# Nanobody replacements against a PilT domain protein

The target is a PilT domain protein from Bacillota.

Target sequence: MTIADFLKVYKKIGFDTNIFIAVFAQEPIGARVLPIIDAVGNKETHEIWTSVLAFSECSVRPYREANWNALDQVKLMFQMPNLTAYHIDEEIAEEAAKLRAAYNVKMPDALIAATAIVKGADVLLTNDYELSAIREISVVRLDELCQ

Starting nanobody sequence: QVQLVESGGGLVQAGGSLRLSCAASGRTSEIKIVGWFRQAPGKEREIVGAILWKTGATYYADSVRGRVTISRDYAQNTVYLQMNSLKPEDTAVYYCAAAREYLLLLLEDPEAYDYWGQGTQVTVSS

Predicted complex (target, then binder):
């Protein structure tokens, strides 16, 4: 599917950590995320929903390397208009346990997917093939989007 | 449609401090990011730092990190650049710039900014 078709179908888009990393690390595939970020932050027609866990995971390398410019970029991204990083509460934690039990996904992935499910996102966008097995929400891999 | 006016430049001794102001007027609701840039004689215009207009989140260039603070008074449409521990190499014309777009990876690119002030001279003597 094209990125334009994706944006027509889905309005509240769950972001897995690896989507943010693809952008910050300037991976070639990360270019596919830029139109989505534009729709969210500039056009304000869409939303990004994610977990505070994704903020934490994105911040690890900047802190480890004392790369304060990179940390500033992470903080700016997470304060973009129409981006919400949800706290992990008991409801999300319970849903994550169910997802891990059913699909054997790693707990960080389960918590991010559970956040999208509990909050009612339209889709979970990820680079992880293992998350495609989750049936409780539509899952789209970034490598399935073309420009 | 957005006008930006810098003020507060001047002559200061090394180790001193200076506060620059950028007053925005016109269609300020369009502004998403305000950046501070500087241009030393014979050099390219370079980023000093930026602030997200609505939230106050900040970005700083490594060359000034720990010595500058960007803040804003959203009610007065004004952005500030507080510079401390000034060095002779900080001598430059300082510009504020505003963008209508969330610039993400383009924060440091002067061509990504839509509106520019006239600049204010900062001179740091040894």

All structures and binding effects here come from computation, not from measurement.

Step 1. Binder variant Tyr59 to Glu with Tyr102 to Val, predicted affinity versus the starting design: much lower. Tyr59 had rested on target Asn69, Asp72 and Gln73, while Tyr102 lay against target Met80 and hydrogen-bonded to the target backbone at Leu76 and Met77. The variant cannot be placed reliably, so its contacts are unknown. The starting design remains the baseline, the best design so far.

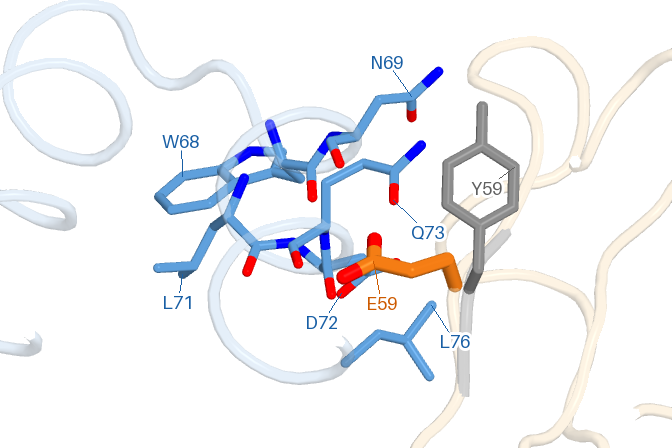
Tyr59 to Glu, overlaid on the earlier pose near target Asn69, Asp72 and Gln73, with the old side chain gray, the new one orange and target residues blue. Dashes in these pictures mark polar contacts in a single prediction; the text counts only contacts that most of the models share.

Step 2. For Tyr59 to Gln with Leu104 to Tyr, predicted binding moves sharply downward. In CDR2, Gln59 reaches only target Asp72. In CDR3, Tyr104 keeps target Met77 but loses target Ile37 and the backbone hydrogen bond to target Gln73. A hydroxyl may suit this nonpolar patch poorly.

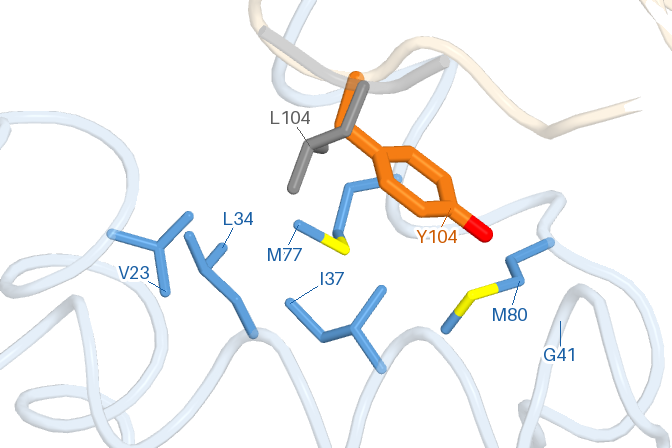
Leu104 to Tyr beside target Ile37, Met77 and Met80.

Step 3. With Gly56 to Asp and Leu107 to Val, computed affinity for the target increases. Position 56 has no stable target contact before or after, and position 107 still only grazes target Gln73 and Leu76. The contacts do not explain the gain. Both replacements enter the baseline.

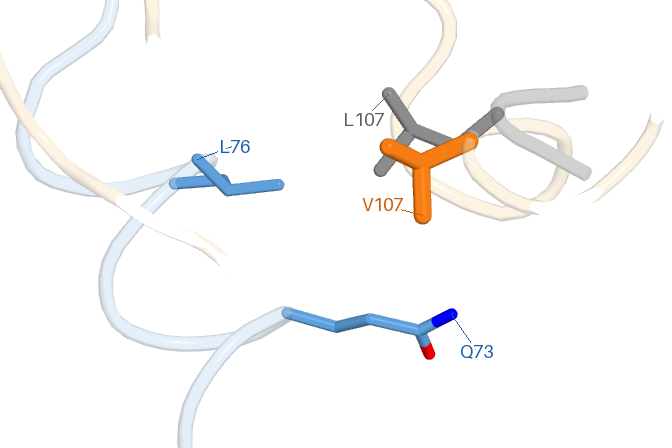
Leu107 to Val near target Gln73 and Leu76.

Step 4. Lys54 to Asn with Leu105 to Asp, and the predicted consequence for complex formation: a large loss. Neither residue at 54 engages the target steadily. Leu105 had leaned on target Gln26, whereas Asp105 only brushes it and target Gln73. Trading a nonpolar contact for a charge may be the cost. The baseline stays.

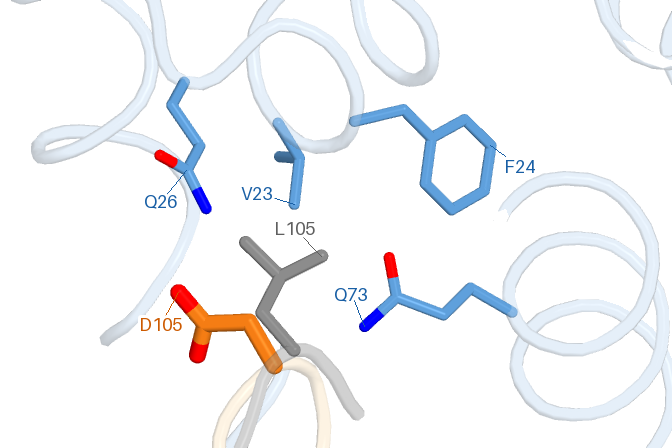
Leu105 to Asp near target Phe24, Gln26 and Gln73.

Step 5. Variant Glu101 to Ser, Leu105 to Arg and Glu108 to Leu, modelled affinity versus the baseline: much lower. Ser101 and Arg105 retain only traces of the earlier contacts with target Asn42 and Gln26, respectively. Position 108 stays marginal, and binder Tyr59 slips off target Gln73. The interface appears to loosen in several places.

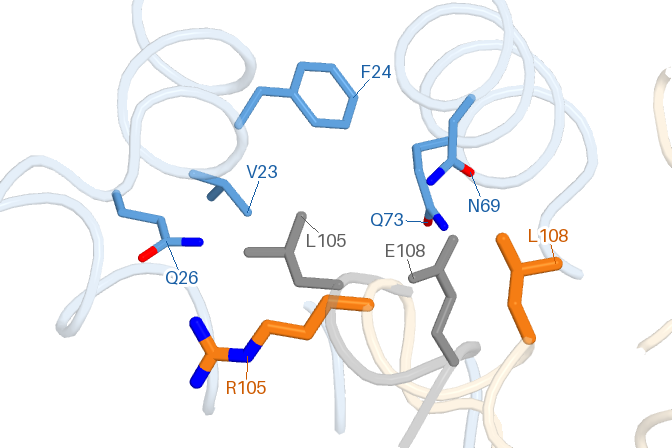
Leu105 to Arg and Glu108 to Leu near target Gln26, Asn69 and Gln73.

Step 6. For Leu52 to Tyr, Tyr102 to Phe and Leu105 to Ser, the direction of predicted binding is steeply downward. Tyr52 meets target Leu76 and Gln79 as leucine did. The ring at 102 shifts from target Gly41 and Pro81 to target Ile37 and Met80, and Ser105 gives up target Gln26. The shifted ring or the shortened side chain at 105 could be responsible.

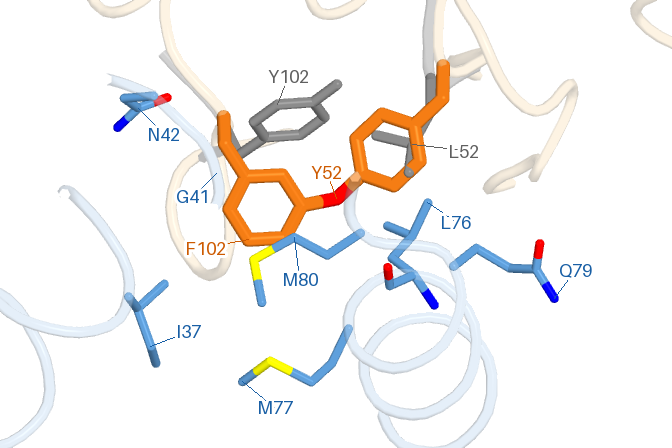
Tyr102 to Phe and Leu52 to Tyr among target Ile37, Leu76, Gln79 and Met80.

Step 7. With Thr55 to Ala and Glu101 to Arg, expected affinity increases. Arg101 keeps the contact with target Asn42 and adds a salt bridge to target Asp38, which glutamate could not make. Ala55 settles against target Gln79, and the backbones of binder Asp56 and Ala57 now hydrogen-bond to that glutamine. Charge matching and a closer CDR2 may both help. Both replacements carry forward.

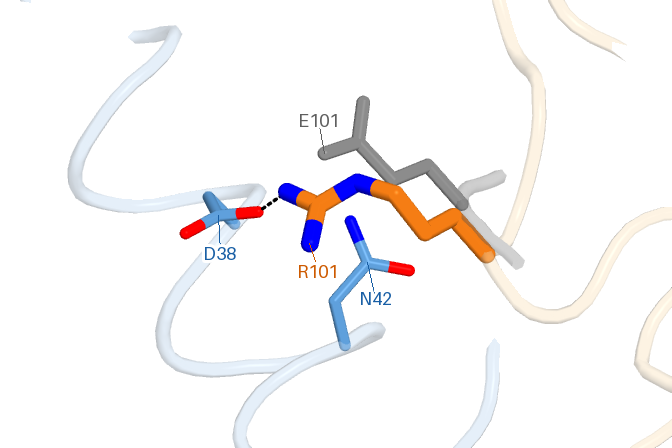
Glu101 to Arg beside target Asp38 and Asn42.

Step 8. Leu52 to Gly, Leu103 to Asp and Pro110 to Ala, and the computed consequence for complex formation: a gain. Leu103 had only skimmed target Leu76; Asp103 hydrogen-bonds to target Asn42, though it sits near the like charge of target Asp38. Binder Leu104 gains packing against target Gln73. Gly52 gives up most of leucine's contact, Ala110 makes no steady contact, and binder Ala57 and Tyr102 lose hydrogen bonds to target Gln79 and Met77. These mixed changes explain the gain only partly. This variant becomes the baseline.

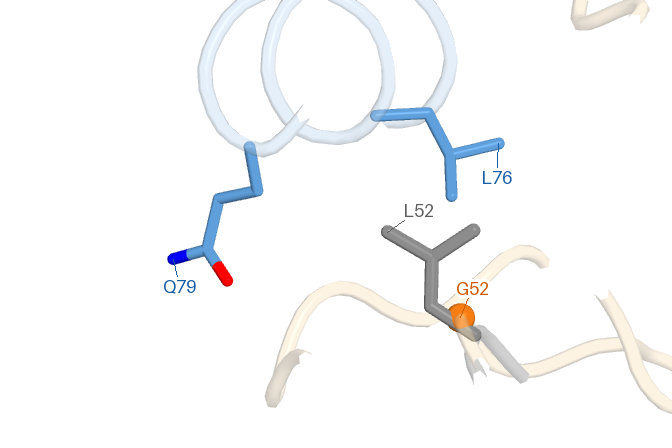
Leu52 to Gly near target Leu76 and Gln79.

Step 9. Variant Ala57 to Met with Tyr59 to Met, predicted affinity versus the baseline: much lower. Met57 holds target Lys75 and Gln79 but loses target Leu76. Tyr59 had spanned target Asn69, Asp72, Gln73 and Leu76, of which Met59 keeps only Asp72. A flexible chain seems unable to cover this helix as the ring does.

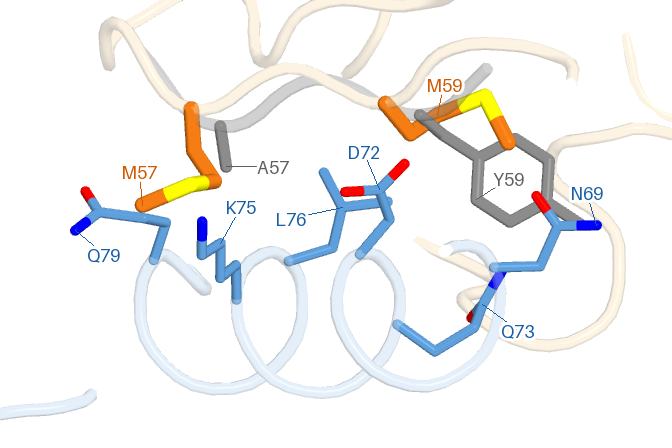
Tyr59 to Met and Ala57 to Met along target Asp72, Lys75, Leu76 and Gln79.

Step 10. For Ala55 to Val, Thr58 to Tyr and Tyr102 to Ser, modelled binding moves far downward. Ala55 had touched target Gln79, Thr58 had grazed target Asp72, and Tyr102 had covered target Leu76, Met80 and Pro81. No dependable complex emerges for the variant. Removing the ring at 102 is a plausible cause, as is added bulk in CDR2.

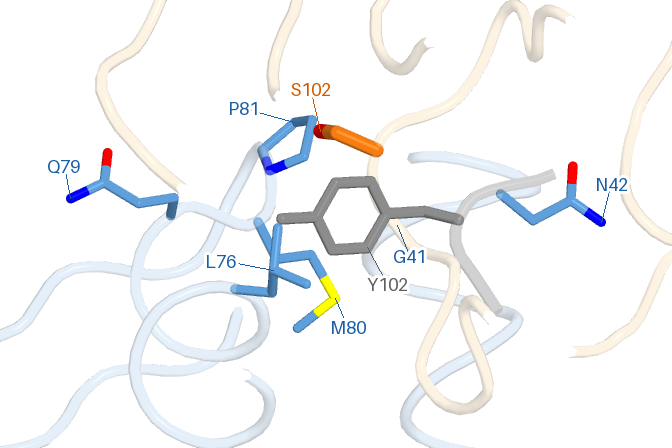
Tyr102 to Ser near target Leu76, Met80 and Pro81.

Step 11. With Arg101 to Trp, Asp103 to Lys and Leu104 to Ile, predicted affinity decreases greatly. Trp101 lies against target Asn42 and Lys43 but cannot form the salt bridge to target Asp38. Lys103 loses the hydrogen bond to target Asn42, and Ile104 keeps target Met77 while leaving target Gln73. Together these losses seem to outweigh any relief of repulsion at 103.

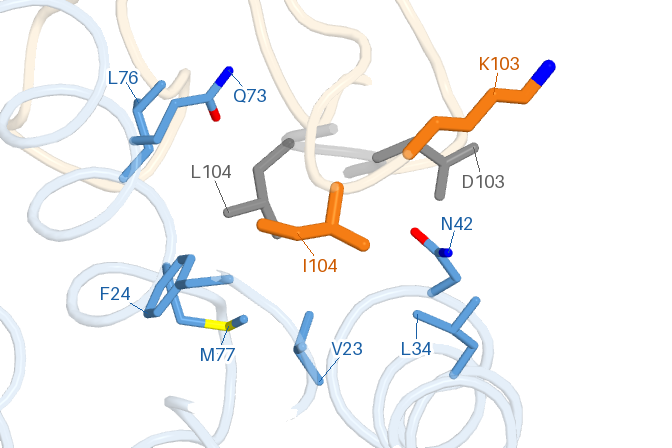
Leu104 to Ile and Asp103 to Lys near target Asn42, Gln73 and Met77.

Step 12. Lys32 to Thr, Tyr59 to Arg and Tyr102 to Trp, and the expected consequence for complex formation: a large loss. Threonine lacks the charge that paired CDR1 with target Glu44, and the tyrosines lying against the target helix change at the same time. The variant's placement is too uncertain to show new contacts or to separate these effects.

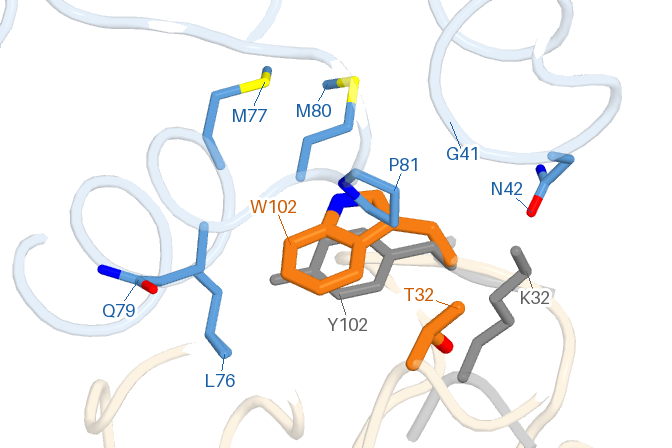
Tyr102 to Trp and Lys32 to Thr, shown with target Asn42, Leu76 and Met80.

Step 13. Variant Gly52 to Thr, Asp56 to Asn and Tyr59 to Asp, computed affinity versus the baseline: much lower. Positions 52 and 56 have little target contact before or after. Asp59 loses most of the tyrosine's footprint and puts a negative charge beside target Asp72, probably causing repulsion. New contacts from binder Leu104 and Val107 to target Leu76 do not compensate.

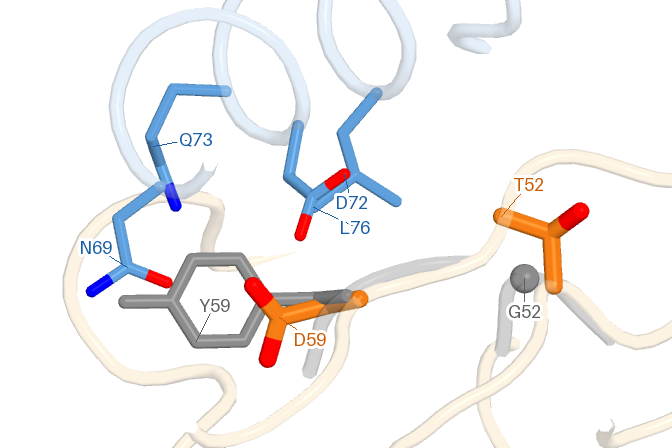
Tyr59 to Asp and Gly52 to Thr near target Asp72 and Leu76.

Step 14. For Tyr59 to Arg with Leu105 to Ile, predicted binding heads sharply downward. Arg59 rests on target Asp72 and Leu76, but forms no salt bridge and loses target Asn69 and Gln73. Ile105 drops leucine's faint contacts with target Val23 and Gln73. Even a complementary charge at 59 appears a poor substitute for the ring.

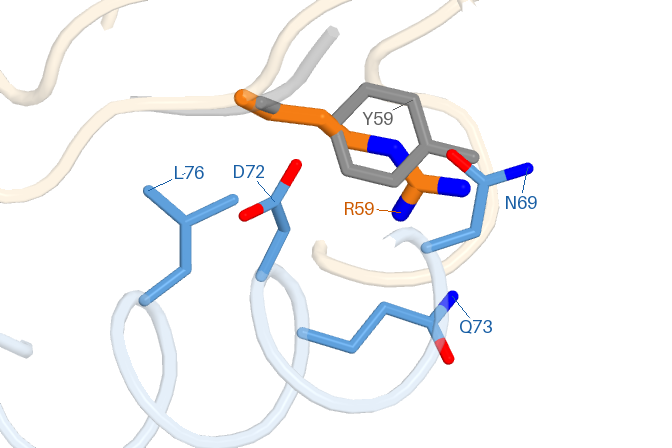
Tyr59 to Arg beside target Asn69, Asp72, Gln73 and Leu76.

Step 15. With Leu104 to Phe, Glu108 to Gln and Glu111 to Gly, modelled affinity increases. Phe104 keeps target Met77 and exchanges target Gln73 for Leu76, a natural partner for a nonpolar ring. Glu108 had hardly reached target Asn69, whereas Gln108 hydrogen-bonds to target Gln73. Position 111 still makes no stable contact. Binder Leu105 now meets target Phe24, and binder Ala57 and Tyr102 gain contacts with target Gln79. No single replacement can take the credit, and all join the baseline.

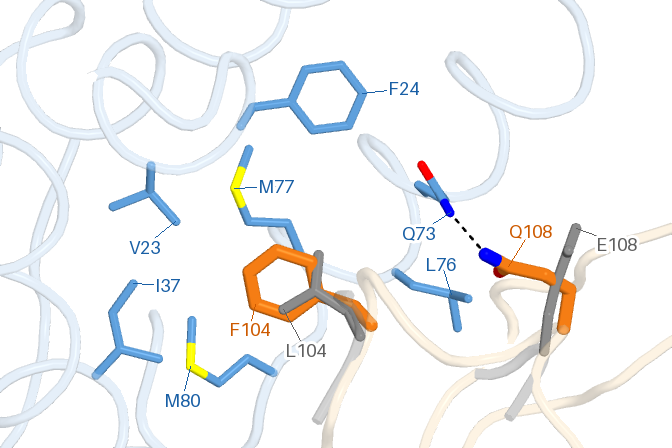
Leu104 to Phe and Glu108 to Gln among target Phe24, Gln73, Leu76 and Met77.

Step 16. Ala55 to Gly, Tyr59 to Lys and Phe104 to Asn, and the predicted consequence for complex formation: a large loss. Gly55 nearly lets go of target Gln79, Lys59 loses target Asn69 and Gln73, and Asn104 loses target Met77. Binder Leu105 also leaves target Phe24. Hydrogen bonds are both gained and lost, so reduced packing seems the likelier explanation.

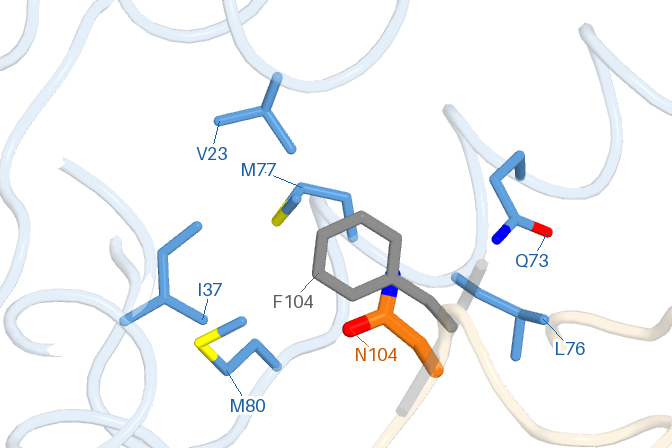
Phe104 to Asn near target Gln73, Leu76 and Met77.

Step 17. Variant Lys32 to Asp with Leu105 to Phe, expected affinity versus the baseline: much lower. Reversing the charge at 32 removes the salt bridge to target Glu44. Phe105 keeps the backbone hydrogen bond to target Gln73, but its side chain meets target Leu34 instead of Phe24. Either replacement could account for the loss.

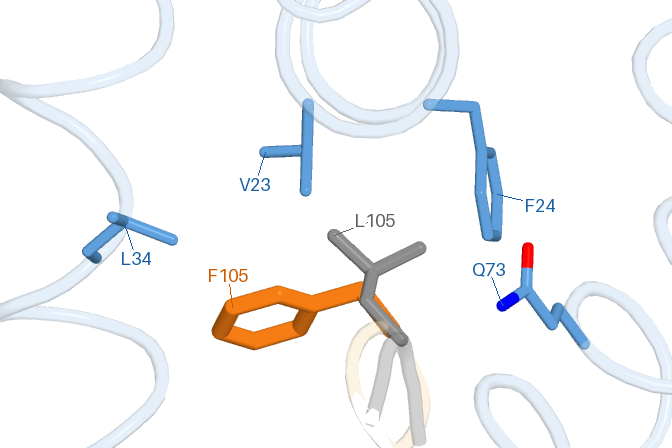
Leu105 to Phe near target Phe24, Leu34 and Gln73.

The best design is the baseline from step 15, predicted to bind far better than the start. It combines the replacements of steps 3, 7, 8 and 15.

Final sequence: QVQLVESGGGLVQAGGSLRLSCAASGRTSEIKIVGWFRQAPGKEREIVGAIGWKADATYYADSVRGRVTISRDYAQNTVYLQMNSLKPEDTAVYYCAAARRYDFLLVQDAGAYDYWGQGTQVTVSS

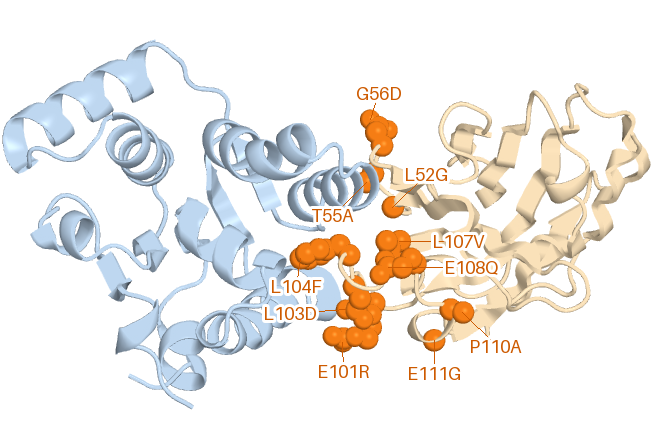
The final complex, with the target pale blue, the binder pale orange and side chains that differ from the start as orange spheres.

The predictions favor a binder that lays aromatic rings along the target surface from Asn69 to Pro81: Tyr59 over target Asn69, Asp72 and Gln73, Tyr102 over target Leu76, Met80 and Pro81, and Phe104 over target Leu76 and Met77. Around them, they favor positive side chains facing acids, with binder Lys32, Arg65 and Arg101 paired to target Glu44, Asp72 and Asp38, respectively. Small alanines at binder positions 55 and 57 appear to let the CDR2 backbone reach target Gln79, while binder Leu105 meets target Phe24 and the amide of binder Gln108 bonds to target Gln73.

The predictions disfavor replacing binder Tyr59, Tyr102 or Leu105, even with similar residues, removing the positive charge at 32 or 101, and putting a polar side chain at 104. Because every step changes several residues, each preference remains an inference.